Biochemist: The target is YxnB from Paenibacillus, with this sequence: MRKLTIDELRQLVPEYNNDLAKERASGIFNYIIMMVALARDHHMQHQDLVNWIHRHFEERGYYEETLLKFGSGNTKLFLQDFVIGRSLLYENIEVFIHENGNYEVQSTSWWLNQPTEACFYFDMEPEEIVKYVQSLACSKADRLGITLKISHKNGIEQALICKKGTII

The starting minibinder is: GLLFRITVLYYPYDVDSLDDDNALEKVVYDIDDDDVGSGGYYSRRALWNAFSDALDISERLLEKYQNDGFVRIKIEFFR

Backbone model:
Amino acid sequence: MRKLTIDELRQLVPEYNNDLAKERASGIFNYIIMMVALARDHHMQHQDLVNWIHRHFEERGYYEETLLKFGSGNTKLFLQDFVIGRSLLYENIEVFIHENGNYEVQSTSWWLNQPTEACFYFDMEPEEIVKYVQSLACSKADRLGITLKISHKNGIEQALICKKGTII
Amino acid sequence: GLLFRITVLYYPYDVDSLDDDNALEKVVYDIDDDDVGSGGYYSRRALWNAFSDALDISERLLEKYQNDGFVRIKIEFFR
């Protein structure tokens, strides 16, 4: 039996497949459910949890350093963080770049139509996770000088991203 | 496989609205995942850099075509 090349091994065991990615995305979604449910059991609504998260980032200098390095109202940096950060929980992602420097992101939240069983075990409506994810993103945007406006209809999320103070 | 597709959306100045049905589409760039690693998910840094490149290309395309009417650039993500 000869030693297989790395390319031959890749053909036998794919580095990536769609089912594995969905299993891992479902796992991450379950941890989000558990975190929100745990916070709720300790009398923290999703906004309290969001504030708790950002306080820890703020206390360790994350926002101050980000603003010093990249400036306030850096829509391009925020867009990258927003899109890449949500690429696991969302699908069908489309980014629109407007002449005025504003961005629009359209995507779908796969877990609204196919929630995991963790929603049942932790008595969690998928829409509550929508509120958490949106609140977390909007709070970060505000701290970075970005206006983020999110609407959600029929499973489609539209996010408008502009420098704070820009007329939309 | 295909990772990003960059499309120029044209709205001639004489259109009644910016609805998608009024846009002329021209695919200009495809970015292959061979440059990023499979799935992008496992290489967040590489996906970030590829998306940054896509944004840079899109900004140049916007400057190039903005005199032909109202223009916006669409970047589609593929898995």
């Amino acid at each position: 039996m000869r030693k297989l090349t790395i390319d031959e091994l890749r053909q036998l065991v794919p580095e990536y497949n769609n089912d594995l990615a969905k299993e891992r995305a479902s796992g991450i979604f379950n941890y989000i459910i558990m975190m929100v449910a745990l916070a709720r059991d300790h009398h923290m609504q999703h906004q309290d949890l969001v504030n708790w998260i950002h306080r820890h980032f703020e206390e360790r200098g994350y926002y101050e350093e980000t603003l010093l390095k990249f400036g306030s109202g850096n829509t391009k940096l925020f867009l990258q963080d927003f899109v890449i950060g949500r690429s696991l929980l969302y699908e069908n992602i489309e980014v629109f770049i407007h002449e005025n420097g504003n961005y629009e992101v359209q995507s779908t939240s796969w877990w609204l139509n196919q929630p995991t069983e963790a929603c049942f075990y932790f008595d969690m409506e998928p829409e509550e996770i929508v509120k958490y994810v949106q609140s977390l993103a909007c709070s970060k945007a505000d701290r970075l000088g970005i206006t983020l406006k999110i609407s959600h209809k029929n499973g489609i999320e539209q996010a408008l991203i502009c420098k704070k103070g820009t007329i939309i | 496989g295909l990772l990003f597709r960059i499309t120029v959306l044209y709205y001639p100045y004489d259109v009644d609205s910016l609805d998608d049905d009024n846009a002329l589409e021209k695919v200009v760039y495809d970015i292959d995942d061979d440059d990023v690693g499979s799935g992008g998910y496992y290489s967040r840094r590489a996906l970030w850099n590829a998306f940054s490149d896509a944004l840079d290309i899109s900004e140049r395309l916007l400057e190039k075509y903005q005199n032909d009417g109202f223009v916006r650039i669409k970047i589609e993500f593929f898995r």

Structural biologist: Every structure and binding outcome we discuss is a computational prediction, not a measurement.

Biochemist: The first step is I57→E, in the binder's helix. Does that make a better binder than the starting design?

Structural biologist: Yes, it is predicted to be better, and it is carried forward. Neither side chain makes steady contact with the target, but the pose shifts. The binder's third strand changes register against a target strand: binder V71 now pairs its backbone with target I97, and binder I73 moves from I97 to V95. Binder L18 and F70 reach target F96 and H98 respectively, while binder F51 loses target I84. Any benefit of the glutamate seems indirect.

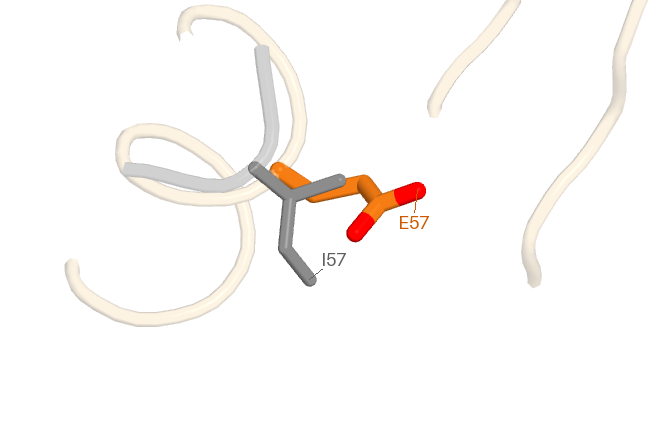
I57→E, with the old side chain gray and the new one orange; target residues, blue in these close-ups, are too distant to appear here. Only one of the repeated predictions is pictured each time, with dashes for its possible hydrogen bonds; a bond that most other predictions lack is treated as absent in the text.

Biochemist: Is it correct that adding L47→W, also in the helix, outperforms the best design so far?

Structural biologist: Incorrect; it is predicted to underperform, so leucine stays. Binder L47 rests against target I84, and tryptophan reaches V83 as well. Elsewhere, though, binder E59 loses its salt bridge to target K76, and binder K74 and F77 lose target E94 and I93. The bulky ring may gain its local contact by disturbing the wider fit.

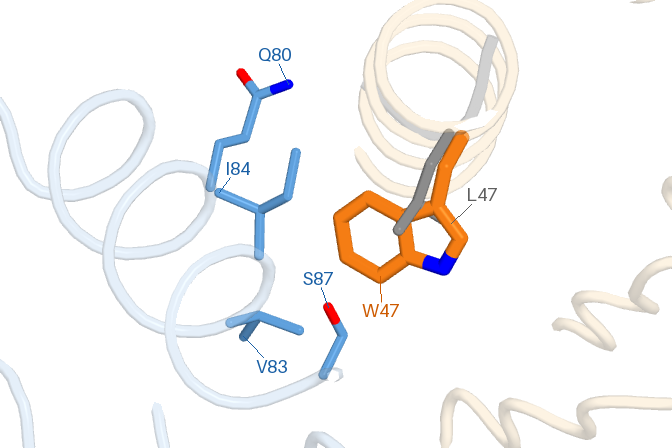
L47→W beside target Q80, V83, I84 and S87.

Biochemist: After I73→S, in the third strand, does the binder attach better?

Structural biologist: No, it is expected to attach less well, and the mutation is dropped. Serine keeps the backbone hydrogen bond to target V95, and binder V71 even gains packing against target I97, so the contacts don't explain the decline. Perhaps a nonpolar, beta-branched side chain supports the strand better than a small polar one.

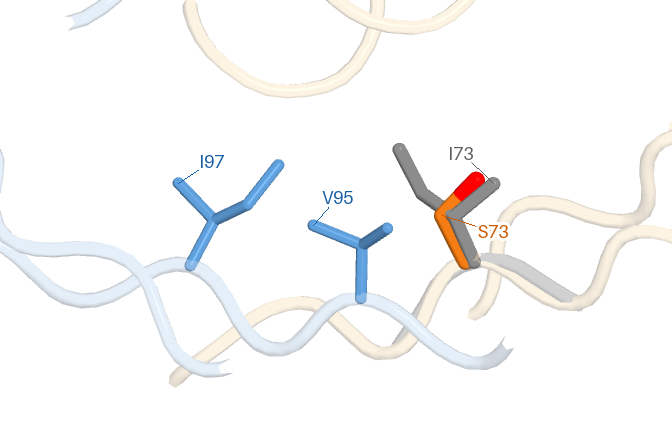
I73→S with target V95 and I97.

Biochemist: Is Y10→F in the first strand, together with F77→L in the third, harmful or helpful?

Structural biologist: Helpful, by the prediction, and both join E57 in the best design so far. Binder position 10 has no steady target contact either way. At binder position 77, phenylalanine touches target S87 and I93, while leucine keeps only S87. Meanwhile the binder's helix gains contacts: F51 with target I84, E59 with target N100, and L62 with target I97. The smaller leucine might let the helix settle, or removing the tyrosine hydroxyl might adjust the fold. Neither mutation can take the credit alone.

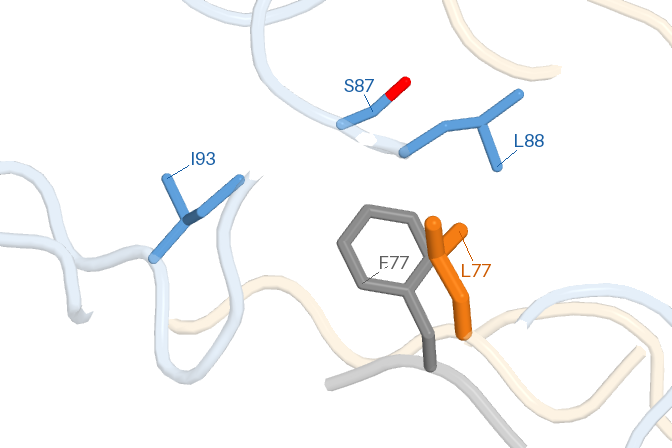
F77→L near target S87, L88 and I93.

Biochemist: Do S52→Q in the helix and K74→R in the third strand impair binding?

Structural biologist: No, predicted binding is left about the same, and neither is adopted. Glutamine lies against target Q80, which serine only grazes. Arginine sits against target E94 as lysine does, preserving a positive charge near that acid. The fuller contact with Q80 brings no evident gain in this pair.

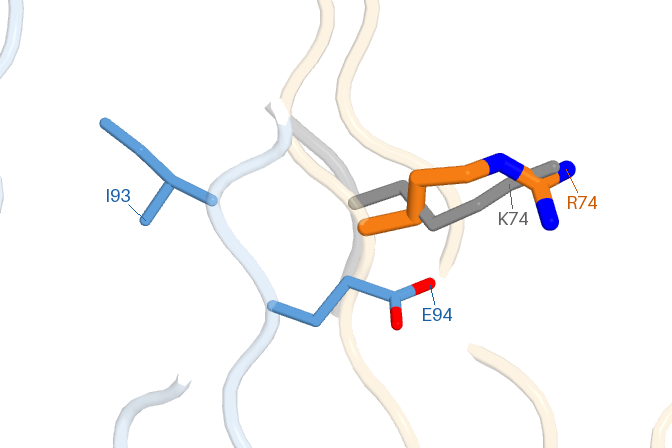
K74→R alongside target I93 and E94.

Biochemist: Is the version with F51→I in the helix and V71→K in the third strand a better binder?

Structural biologist: No, it is predicted to be far poorer and is discarded. Binder F51 lies among target L79, Q80, V83, I84 and V95, a largely hydrophobic patch spanning helix and strand. Isoleucine reaches only Q80 and V83. Binder K71 forms a salt bridge with target E99, but the backbone pairing with target I97 passes to binder I73 as the pose shifts, and binder L62 loses target I97 and E99. The emptier patch, the altered pairing or both could be responsible.

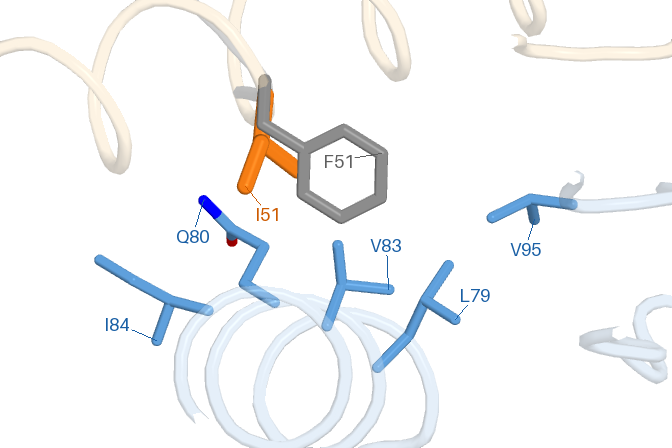
F51→I among target L79, Q80, V83, I84 and V95.

Biochemist: Would it be correct to say that the binder with L55→G and L77→F outperforms the best design so far?

Structural biologist: Incorrect; the modelled binding is much worse, so neither is kept. In the binder's helix, L55 nestles against target K76, L79 and Q80, whereas glycine makes no lasting contact. Binder F77 regains target I93, but the helix contacts with target I84, N100 and I97 disappear. I suspect the glycine, which removes a hydrophobic side chain and tends to destabilize helices, though this step doesn't isolate it.

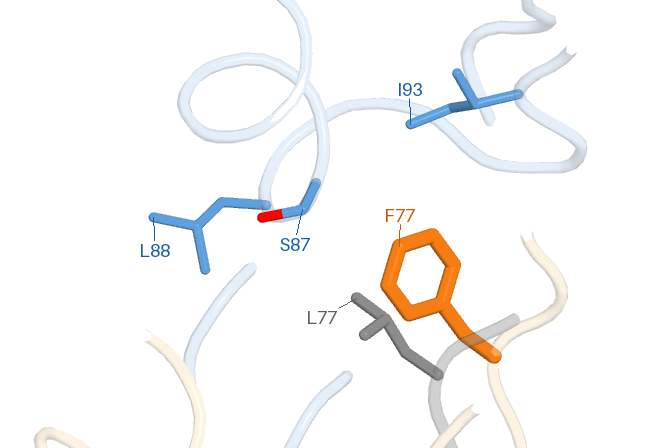
Binder L77→F with target S87, L88 and I93.

Biochemist: Does the binder attach better after I73→V in the third strand and R79→Q at its C-terminus?

Structural biologist: No, it is predicted to attach about as before, and the design stays unchanged. Valine retains the backbone hydrogen bond to target V95. Binder R79 only brushes target A21, and glutamine brushes target D19 instead. Unlike serine, valine is nonpolar and beta-branched, which fits the idea that position 73 needs that character.

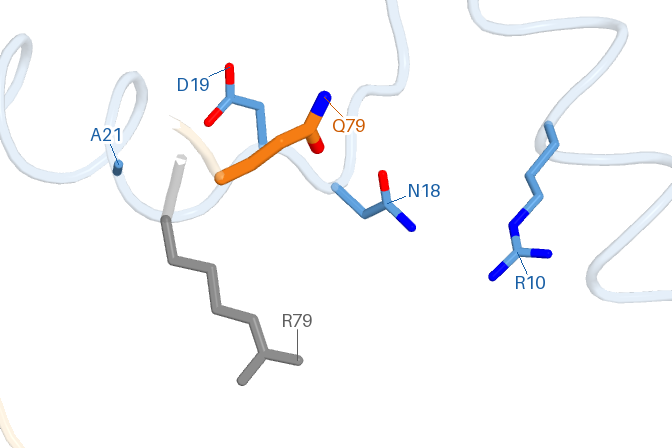
R79→Q near target R10, N18, D19 and A21.

Biochemist: Is F51→Y in the helix harmful or helpful?

Structural biologist: Harmful, according to the prediction, so phenylalanine remains. Tyrosine still meets target L79, Q80 and V83 but loses I84 and V95, and binder L77 comes away from target S87. The added hydroxyl probably fits poorly in this greasy patch, where it takes up room and is costly to bury without a hydrogen-bond partner.

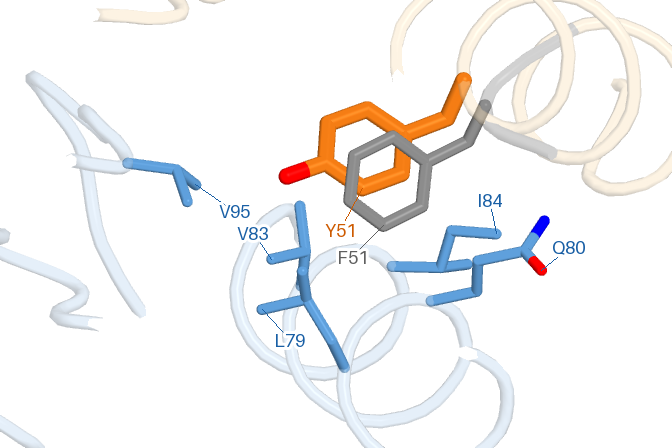
F51→Y facing target L79, Q80, V83, I84 and V95.

Biochemist: Does G39→R, in a binder loop, impair binding?

Structural biologist: No, computed binding is left intact, but with no gain the mutation is set aside. Neither residue engages the target steadily, so the new charge appears to have no partner there.

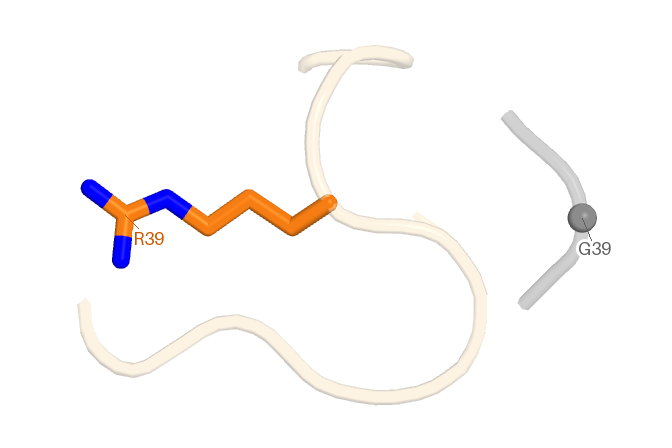
G39→R, with the old binder laid onto the new pose and no target residue near enough to draw.

Biochemist: Is the F70→Y version, altered in the third strand, better than the best design so far?

Structural biologist: No, they are predicted to be on par, and binder F70 stays. Both rings lie against target F96 and H98. The hydroxyl that is unwelcome at binder position 51 is tolerated here, possibly because it can point toward water.

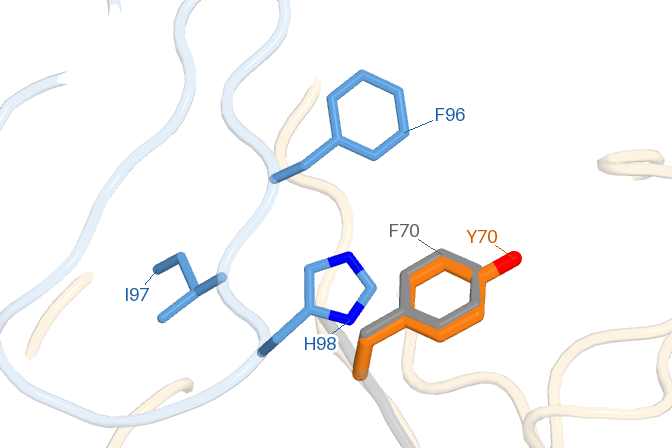
F70→Y beside target F96, I97 and H98.

Biochemist: Is it correct that the loop mutation Y41→F outperforms the best design so far?

Structural biologist: Incorrect; predicted performance is about equal, and tyrosine is retained. Binder Y41 leans on target R24, which phenylalanine only skims. Binder W48 also loses a backbone hydrogen bond with target Q80. Neither interaction seems decisive here.

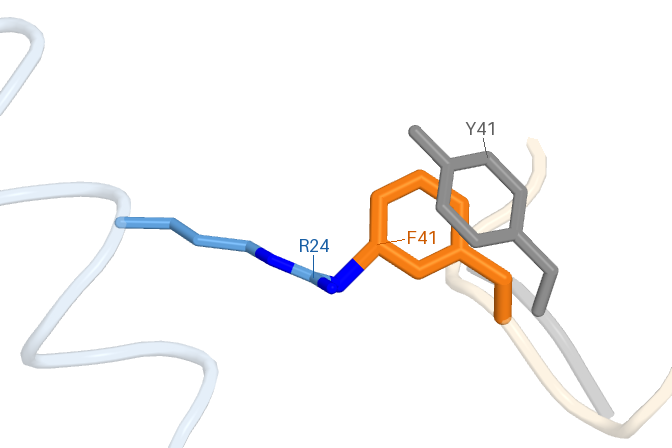
Y41→F next to target R24.

Biochemist: After R79→L at the binder's C-terminus, does it attach better than before?

Structural biologist: No, it is predicted to attach far less well, so arginine stays. Where arginine grazes target A21, leucine settles against target S87, and the pose shifts. Binder I73 pairs with target I97, as in the starting design. In the helix, binder W48 loses its hydrogen bond to target Q80, and binder E59 and L62 lose target N100 and I97. Since glutamine is tolerated here alongside I73→V, charge seems dispensable. More likely, a hydrophobic end draws the binder into a less favorable placement.

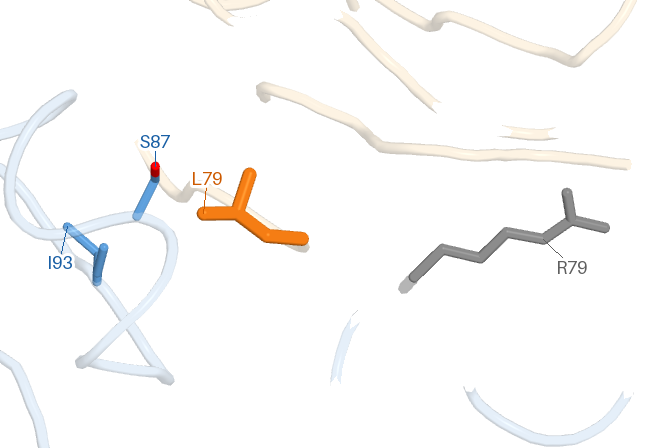
R79→L with target S87 and I93, the old binder laid onto the new pose.

Biochemist: Are D56→N in the binder's helix and L77→F in its third strand harmful or helpful together?

Structural biologist: Neither, going by the prediction, and they are not taken up. The salt bridge from binder D56 to target K76 becomes a hydrogen bond from the neutral asparagine. Binder F77 touches target S87 just as leucine does, while binder F51 loses target I84. Because phenylalanine is tolerated here, L55→G looks the likelier cause of the large decline when it accompanies L77→F.

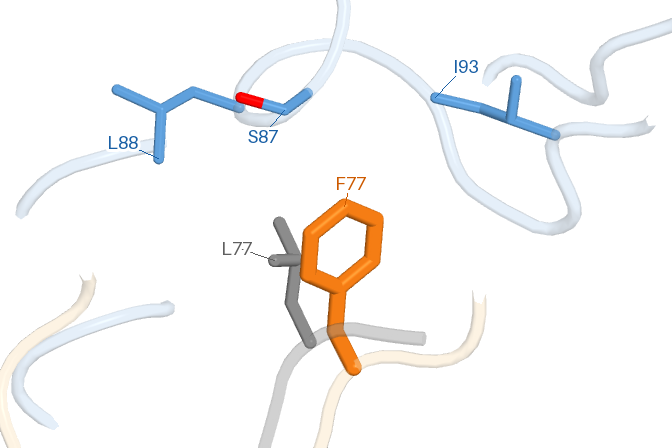
Binder L77→F beside target S87, L88 and I93.

Biochemist: Does F51→V combined with I73→S impair binding?

Structural biologist: Yes, predicted binding is severely impaired, and both are rejected. Of the target patch that binder F51 covers, valine reaches only Q80. Binder S73 keeps its backbone bond to target V95, and binder I75 gains target V83, but binder L62 loses target I97. Serine is already unfavorable alone in an earlier design, and the larger drop here suggests that removing the ring adds to the damage.

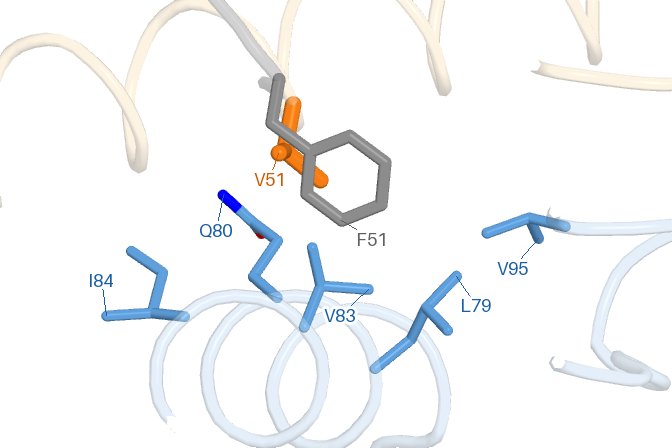
F51→V with target L79, Q80, V83, I84 and V95.

Biochemist: Which design is best overall?

Structural biologist: The one carrying Y10→F, I57→E and F77→L. It is predicted to bind far better than the start, with a confidently modelled interface. Its sequence is: GLLFRITVLFYPYDVDSLDDDNALEKVVYDIDDDDVGSGGYYSRRALWNAFSDALDESERLLEKYQNDGFVRIKIELFR

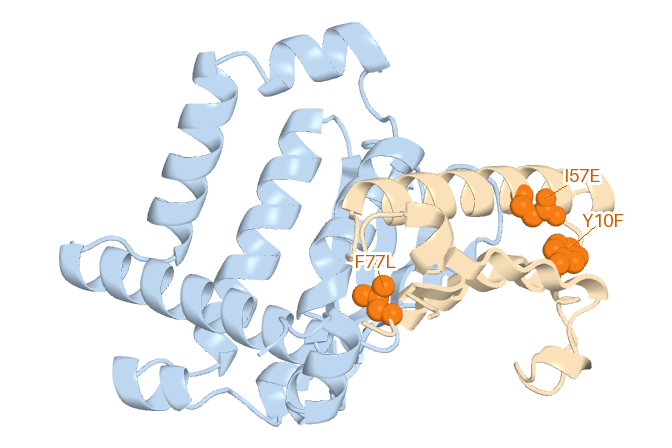
The whole final complex, with the target pale blue, the binder pale orange and the side chains that differ from the start as orange spheres.

Biochemist: So what does this target want from a binder?

Structural biologist: The predictions favor a helix with a hydrophobic face, next to a strand that pairs with the target's own. On the helix, binder F51 covers target L79, Q80, V83, I84 and V95, flanked by binder L47, W48 and L55, while binder L62 reaches target I97. Binder D56 and E59 offer negative charge to target K76, although asparagine at 56 is tolerated in the pair tested.

Along the strand, the favored register joins the backbones of binder V71, I73 and I75 to target I97, V95 and I93. Binder position 73 seems to want isoleucine or valine, 70 accepts phenylalanine or tyrosine against target F96 and H98, and 77 can be leucine or apparently phenylalanine. Position 79 is best left polar. Residues outside the interface deserve attention too, as binder E57 shows.

The predictions argue against tryptophan at binder position 47, tyrosine at 51, serine at 73 and leucine at 79. Smaller side chains at 51, glycine at 55 and lysine at 71 are also suspect, though seen only in paired mutations. A new local contact is no sign of progress if the helix packing or strand pairing suffers for it.